Scientist: The target is a Pseudomonas adhesin, or possibly one domain of it: MRQLRLPAALLTAAALSMCTSFAYAARDEHRFDISVTIPTFDFYAIPADPEFLQHEQRMPWNLATATLDPLRTQFDMINSSDPMTARLGYEPVLSNGRSTFGLKVTFNKQVLTLSDTLVVSAADAYHGIRVPVRIDALPPAAGFEPGDYYGSVQLIFDTTPP

The starting design is an 87-residue minibinder: SNKRRRIILMIPTIPFEDKDGNRYRLSADFAVVKDEDGNIELLPYYPADVEGDDPDADIEIKRSADKDVVRVEVDVDGELFVFDFPL

A model of the two together, with the target as the first chain:
């Protein structure tokens, strides 16, 4: 025991040296590739397929229809106290720098808008439920122009007010 | 019902170009949990990635949250790019 408990000064000196290097390195060096998910079991919304987070999501071009195929995924939803609402934070738009098009987000069979939409009933939210989510490209009036398109989607999930 | 929390999920794809003309794409999915007092917590399990013309580029990505903004900083071979996402 005494050999394993080195003097506090010795451990402090090693700790200070390691802390100085580790603190400097930890601030600038690496994010460890350790994923620790500790969900609160009372409220979350998360993609059901963890691989979804690891892969860029692409909408395939359909040559037969001259449209983009929808993106389809699933979310795990739980809220132990209330139903769950969802909304868009802003209108989702993709751009190639010259042309834009919008997206339609359908969350658990509900088309999302900028306003709160009930997407999970209280009964389903209490037990947890896996729900479908789909994203459709909205064709612009002149059709889709070629190019690489970029943008973002913001989803906001709330408990319903009492 | 007295503990309102909000999850804000962002799924961005952002193009950018370094000083040498190499083109890159940032995919920086993130989620924050916001409580009733306005405190935010950036959830750690959403990865970020940069793909681009130079596959050998030394790329570092840092994410932070402050007030109503998530900041993603991308360092490409010492050149810093900053993307702010309002919450």
């Amino acid at each position: 025991m005494r050999q394993l408990r080195l003097p506090a000064a010795l451990l402090t000196a090693a700790a200070l040296s390691m802390c100085t290097s580790f603190a400097y390195a930890a601030r600038d060096e690496h994010r460890f590739d350790i994923s620790v998910t500790i969900p609160t079991f009372d409220f979350y919304a998360i993609p059901a397929d963890p691989e979804f987070l690891q892969h860029e999501q692409r909408m395939p071009w359909n040559l037969a229809t001259a449209t983009l195929d929808p993106l389809r995924t699933q979310f795990d939803m739980i809220n132990s106290s209330d139903p769950m609402t969802a909304r868009l934070g802003y209108e989702p738009v993709l751009s190639n720098g010259r042309s834009t098009f919008g997206l339609k987000v359908t969350f658990n069979k509900q088309v999302l808008t900028l306003s709160d939409t009930l997407v999970v009933s209280a009964a389903d939210a209490y037990h947890g439920i896996r729900v479908p989510v789909r994203i459709d490209a909205l064709p612009p009036a002149a059709g889709f122009e070629p190019g690489d398109y970029y943008g973002s989607v913001q989803l906001i999930f709330d408990t319903t007010p009492p | 019902s007295n503990k309102r929390r909000r999850i804000i999920l962002m799924i961005p794809t952002i193009p950018f170009e370094d000083k040498d003309g190499n083109r890159y794409r940032l995919s920086a999915d993130f989620a924050v949990v916001k409580d009733e007092d306005g405190n935010i917590e950036l959830l750690p399990y959403y990865p970020a990635d940069v793909e681009g013309d130079d596959p050998d580029a030394d790329i570092e990505i840092k994410r932070s949250a402050d007030k109503d903004v998530v900041r993603v900083e991308v360092d490409v071979d010492g050149e810093l790019f900053v993307f702010d996402f309002p919450l």

Where do they meet?

Colleague: The binder's first strand pairs through backbone hydrogen bonds with the target stretch from G151 to F157. Its side chains reach target residues such as F43, F75, Y90 and Y150, while binder Y46 and P47 rest against the short helix containing L53. All structures here are computed, as is every verdict on whether binding rises, falls or holds. Each mutant is compared with the reference, the best design so far.

Scientist: What does P12S do in that first strand?

Colleague: Predicted affinity is higher, and this mutant becomes the reference. Proline only grazes target G151 and S152, whereas serine sits against S152 and hydrogen-bonds to it. That bond probably helps, and serine may also fit a strand more comfortably.

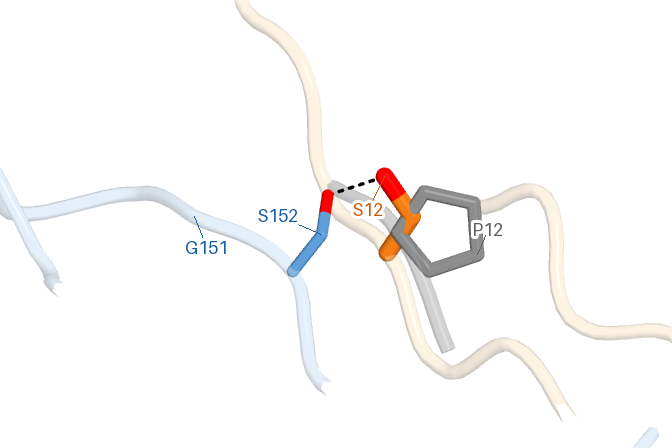
P12S near target G151 and S152, with the old side chain gray, the new one orange and target residues blue. The close-ups each come from a single predicted structure, whose polar contacts are dashed; the description keeps to bonds found in a majority of the models.

Scientist: And I7R with Y45Q?

Colleague: It ranks worse. I7 nestles among target F43, Y44, A45 and F157. Arginine keeps the strand pairing and adds a hydrogen bond to F43's backbone, but loses the packing against F157. Binder loop position 45 skims target Q54 either way. A charge in an aromatic patch is the likelier culprit, though neither mutation is tested alone.

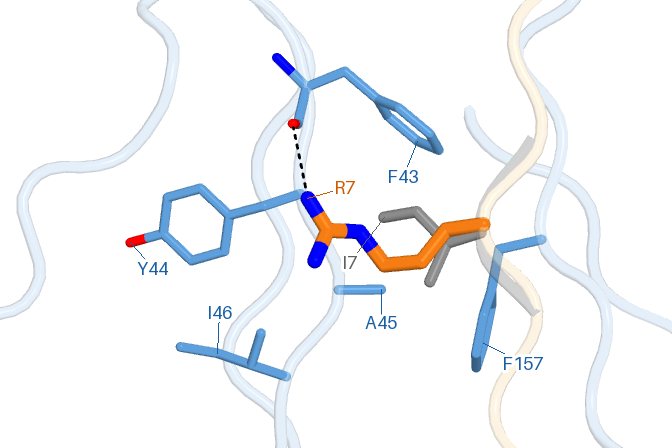
I7R among target F43, Y44, A45, I46 and F157.

Scientist: What about I8V, A31M and E51W?

Colleague: Predicted binding is essentially unchanged, so the reference stays. Valine covers target Q154 and I156 as isoleucine does. Methionine, on the second strand, newly reaches target I46. Tryptophan, on the fourth, removes a negative charge near target E56 but hardly meets that residue. Any gains and losses seem small or offsetting.

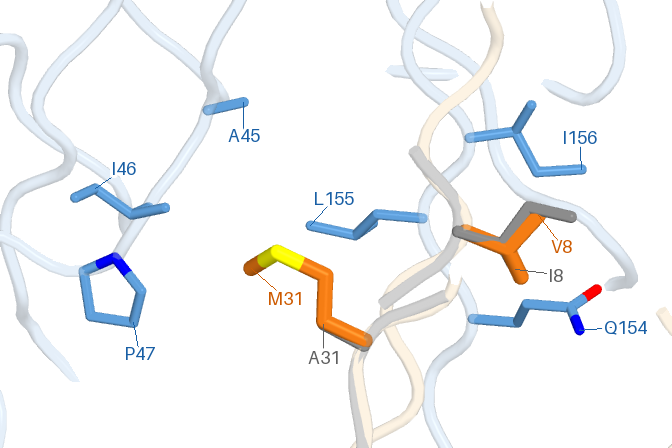
I8V and A31M near target I46, Q154 and I156, with the old binder overlaid on the new pose.

Scientist: How does N2R with S12L fare?

Colleague: Predicted affinity is lower. Leucine still leans on target S152 but cannot make serine's hydrogen bond. In the binder's opening loop, arginine finds no steady partner, where asparagine brushes target S81. The binder also moves, and its R5 loses a backbone bond to target T159. The result fits a preference for serine at 12 without proving it.

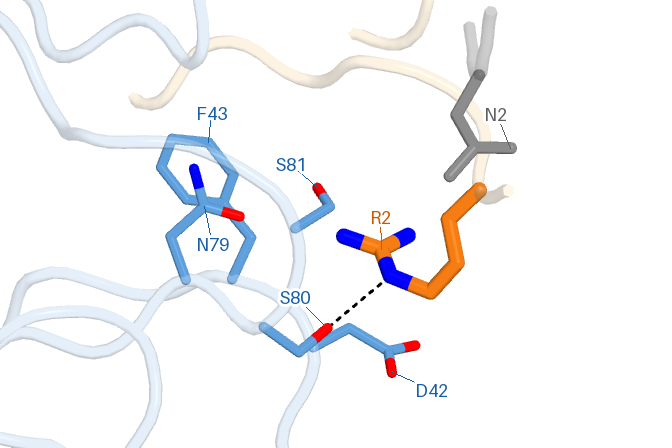
N2R with target D42, F43, N79, S80 and S81.

Scientist: What happens with R25N and S27K, both on the second strand?

Colleague: The ranking is about the same, and neither is kept. Asparagine retains the contact with target Y150 but gives up both a salt bridge to E56 and an unfavorable closeness to R58, which may cancel. Position 27 has only glancing contacts around the target helix, as serine or lysine.

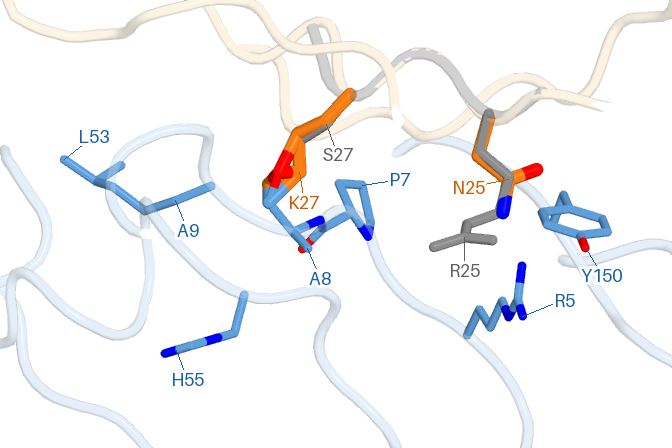
S27K and R25N near target L53, H55 and Y150, with the old binder overlaid on the new pose.

Scientist: And A48Y with P86Q?

Colleague: Again, predicted binding holds level and the reference stands. Binder position 48 has no lasting target contact before or after. Position 86, on the last strand, bonds to target Q154 through its backbone, which glutamine does as readily as proline.

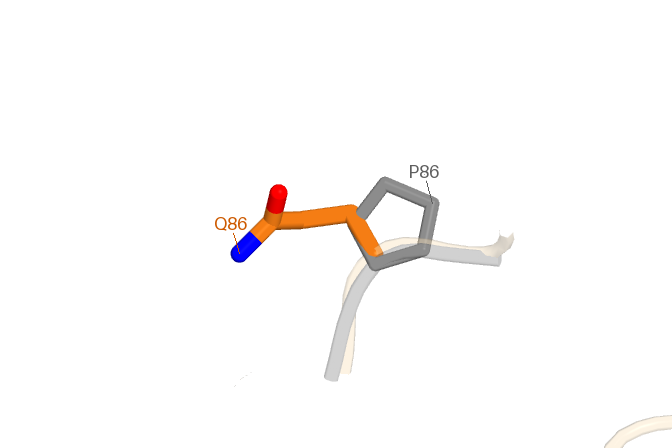
P86Q, with the old binder overlaid on the new pose and no target residue near enough to draw.

Scientist: What do R6K, L9M and A31K do together?

Colleague: They reduce predicted binding. Lysine at 6 loses the salt bridge to target D158 while remaining near the positive R87. Methionine at 9 gains target P47 but loses side-chain contact with L155 and F157, and K31 merely grazes target A45 and I46. The lost salt bridge and altered packing are both plausible causes.

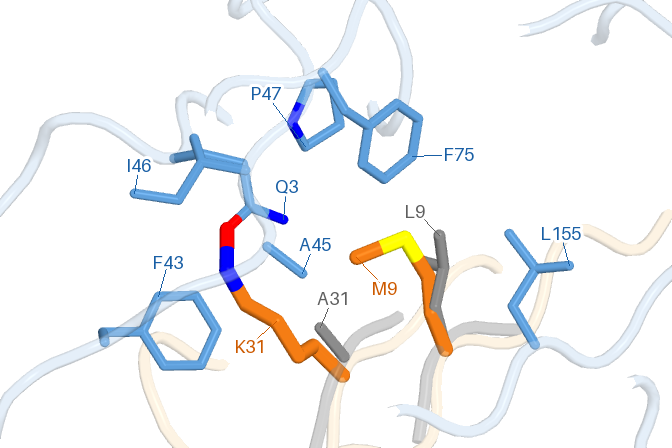
L9M and A31K near target A45, I46, P47, F75 and L155.

Scientist: What about L9F alone?

Colleague: It ranks level with the reference and is not adopted. Leucine occupies a hydrophobic pocket formed by target L53, F75, L155 and F157. With the binder slightly reseated, phenylalanine exchanges F157 for P47 and keeps the rest, apparently an even trade.

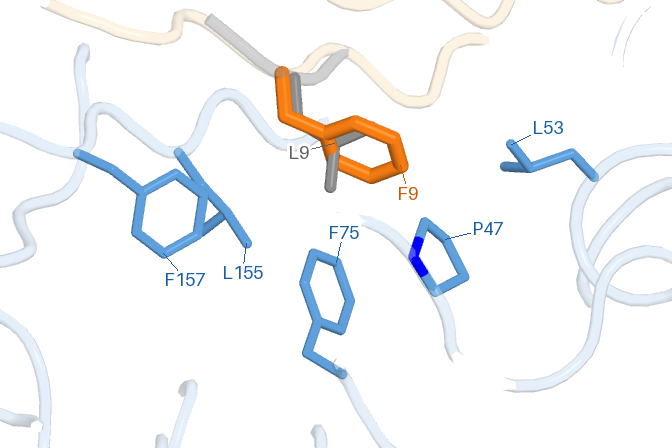
L9F among target P47, L53, F75, L155 and F157.

Scientist: And L9F with M10Q?

Colleague: Predicted binding is improved, and both enter the reference. F9 makes the same trade as before. M10 simply lies against target Y90 and Q154, whereas glutamine hydrogen-bonds to both. Since L9F alone is neutral, M10Q appears to supply the gain, at least beside F9, probably because its amide suits those polar groups.

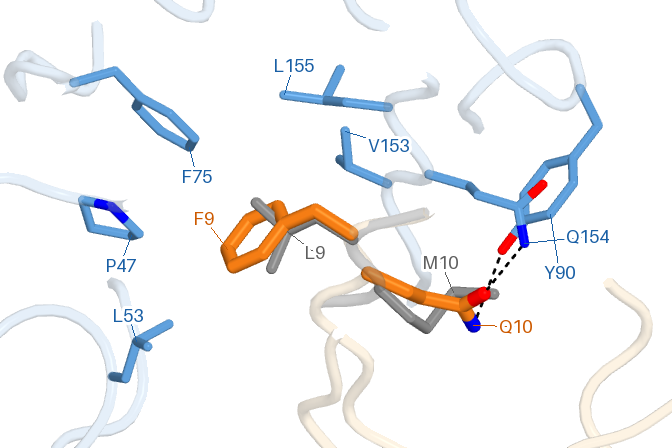
L9F and M10Q near target F75, Y90, Q154 and L155, with the old binder overlaid on the new pose.

Scientist: How about R5I and E60Y?

Colleague: That mutant ranks worse. Binder R5 forms a salt bridge with target D42, lies along F43 and hydrogen-bonds to its backbone. Isoleucine loses all of this, holding only to T159 as the binder repositions. Position 60 makes no stable target contact in either form, so R5I is the likelier cause.

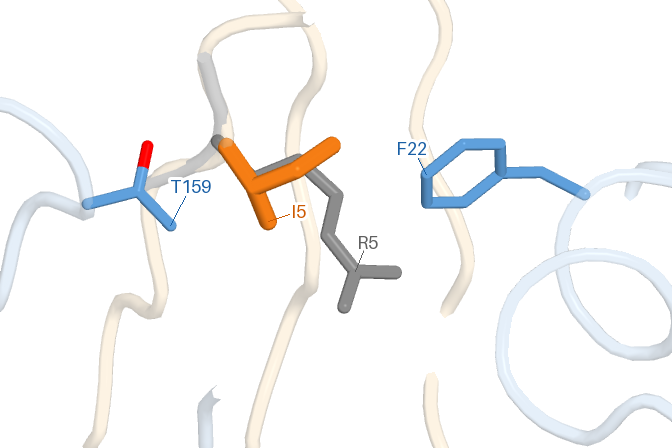
R5I with target F22 and T159, the old binder overlaid on the new pose.

Scientist: What comes of N2R, I14V and P47S?

Colleague: Predicted affinity rises, and all three are carried forward. Binder P47 has no steady contact in the reference, but serine hydrogen-bonds to the backbone of target L53 and to the target's own R2. The binder's new R2 only brushes target P162, and V14 loses a faint touch on S152. The binder also resettles, bringing its Y45 against target I46. Serine offers the clearest explanation, but its effect is not isolated.

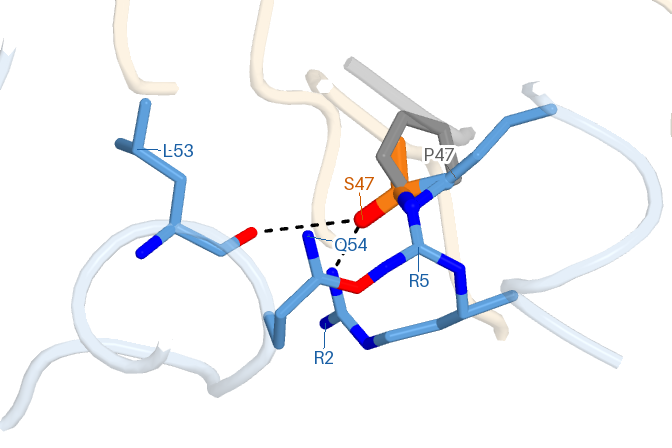
P47S with target R2, R5, L53 and Q54.

Scientist: And P15M, A31H and L43E?

Colleague: Predicted binding is reduced. Methionine, in the first strand, touches target Y150 as proline does. H31 gains a bond to target A45's backbone and contact with I46, while E43, in a loop, skims target T37. But the binder shifts: its I8 leaves target I156, its R25 leaves Y150, and its Y45 leaves I46. Those losses may outweigh the gains.

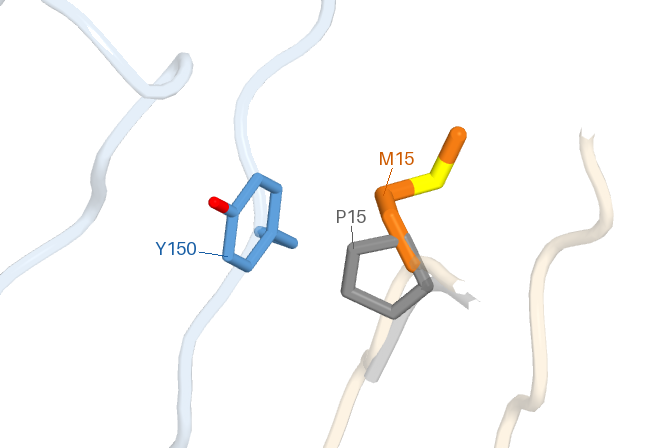
P15M beside target Y150.

Scientist: What does P15M do by itself?

Colleague: It also ranks worse, so it could account for some of the previous decline. Methionine still meets target Y150, yet the binder moves and its R25 again loses that tyrosine. Proline's rigid ring may hold this end of the interface in place.

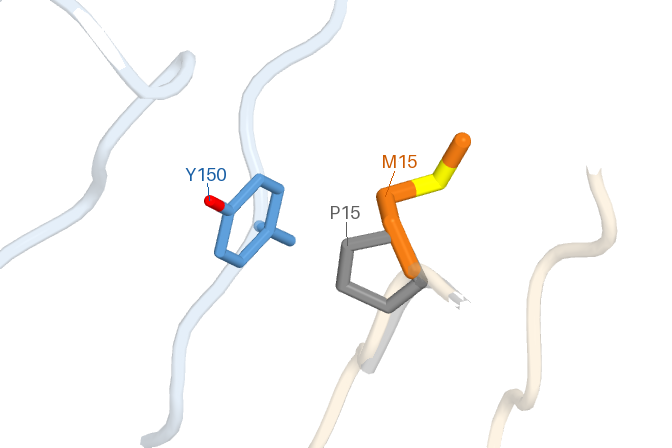
The single mutation P15M with target Y150.

Scientist: What about R2W, R5L and I11Q?

Colleague: Predicted affinity is lower. W2 gains contact with target D82 and P161, and L5 keeps F43 while reaching F41 and T159. Q11 preserves the backbone bond to target V153, but its side chain moves from V153 to F52. Losing arginine at 5 or placing a polar group among hydrophobic residues could be costly, though the contacts don't settle it.

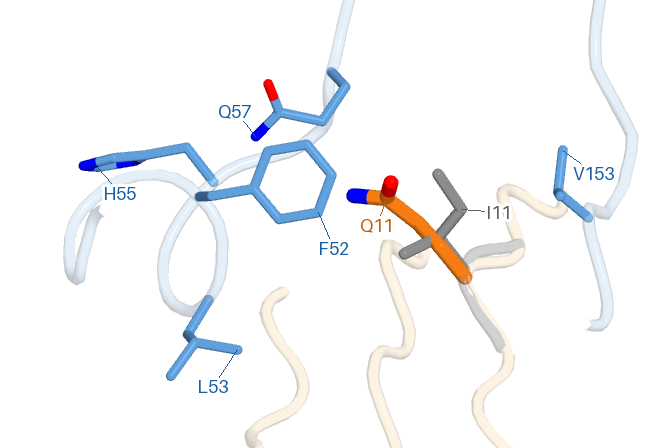
I11Q among target F52, L53, H55, Q57 and V153.

Scientist: And D29V, E51Y and R63I?

Colleague: This mutant ranks better and becomes the reference. Valine replaces a charge against target L53 with a hydrophobic group. Tyrosine removes the like-charge pairing with target E56 and lies against both E56 and A25. Position 63 swaps a fleeting touch on target R5 for one on D28. In the adjusted pose, binder Y45 takes up contact with L53 as F9 loses it. No mutation can be singled out, and the earlier mutant containing E51W suggests that removing that charge may not suffice.

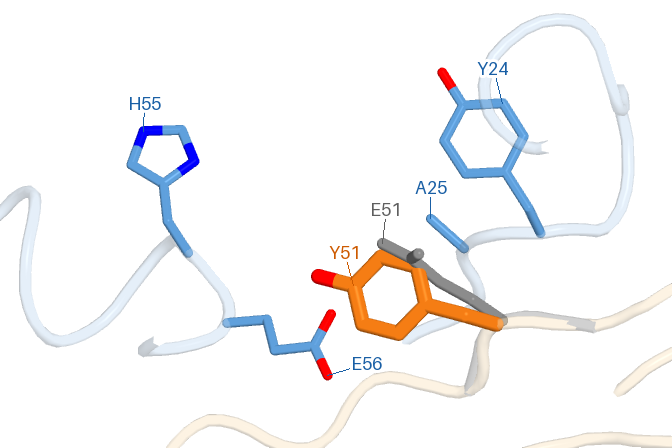
E51Y near target Y24, A25, H55 and E56, with the old binder overlaid on the new pose.

Scientist: Which design is best overall?

Colleague: That one, which ranks far better than the start and has a confidently predicted interface. It carries N2R, L9F, M10Q, P12S, I14V, D29V, P47S, E51Y and R63I: SRKRRRIIFQISTVPFEDKDGNRYRLSAVFAVVKDEDGNIELLPYYSADVYGDDPDADIEIKISADKDVVRVEVDVDGELFVFDFPL

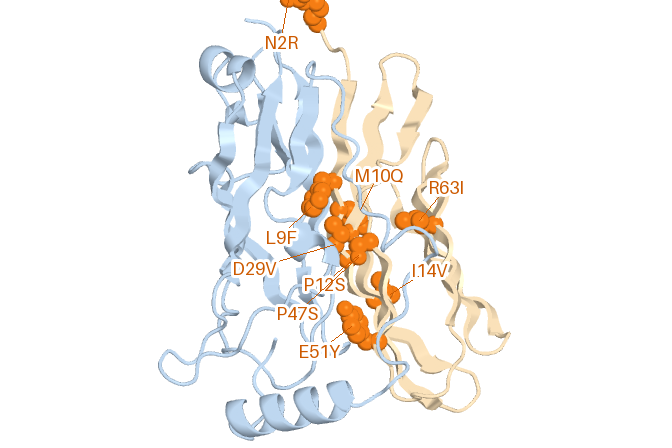
The final complex, with the target pale blue, the binder pale orange and side chains differing from the start as orange spheres.

Scientist: So what does this target want from a binder?

Colleague: The predictions favor a strand paired with target G151 through F157, with side chains matched to each face. Binder positions 7, 9 and 11 suit hydrophobic residues, facing target F43, F75 and F52. On the other face, glutamine at 10 bonds to target Y90 and Q154, and serine at 12 to S152; these have the clearest support. Proline at 15, against target Y150, is preferred over methionine.

With less certainty, since the mutations come in groups, they favor arginine at binder 5 and 6, near target F43 and D158, valine at 29 and serine at 47 around target L53, and tyrosine at 51 beside target E56.

They argue against charged or polar side chains at 7 and 11, and against giving up the hydrogen bond at 12. Extra contact alone is no guide: mutants reaching target I46 from binder position 31 bring no predicted gain.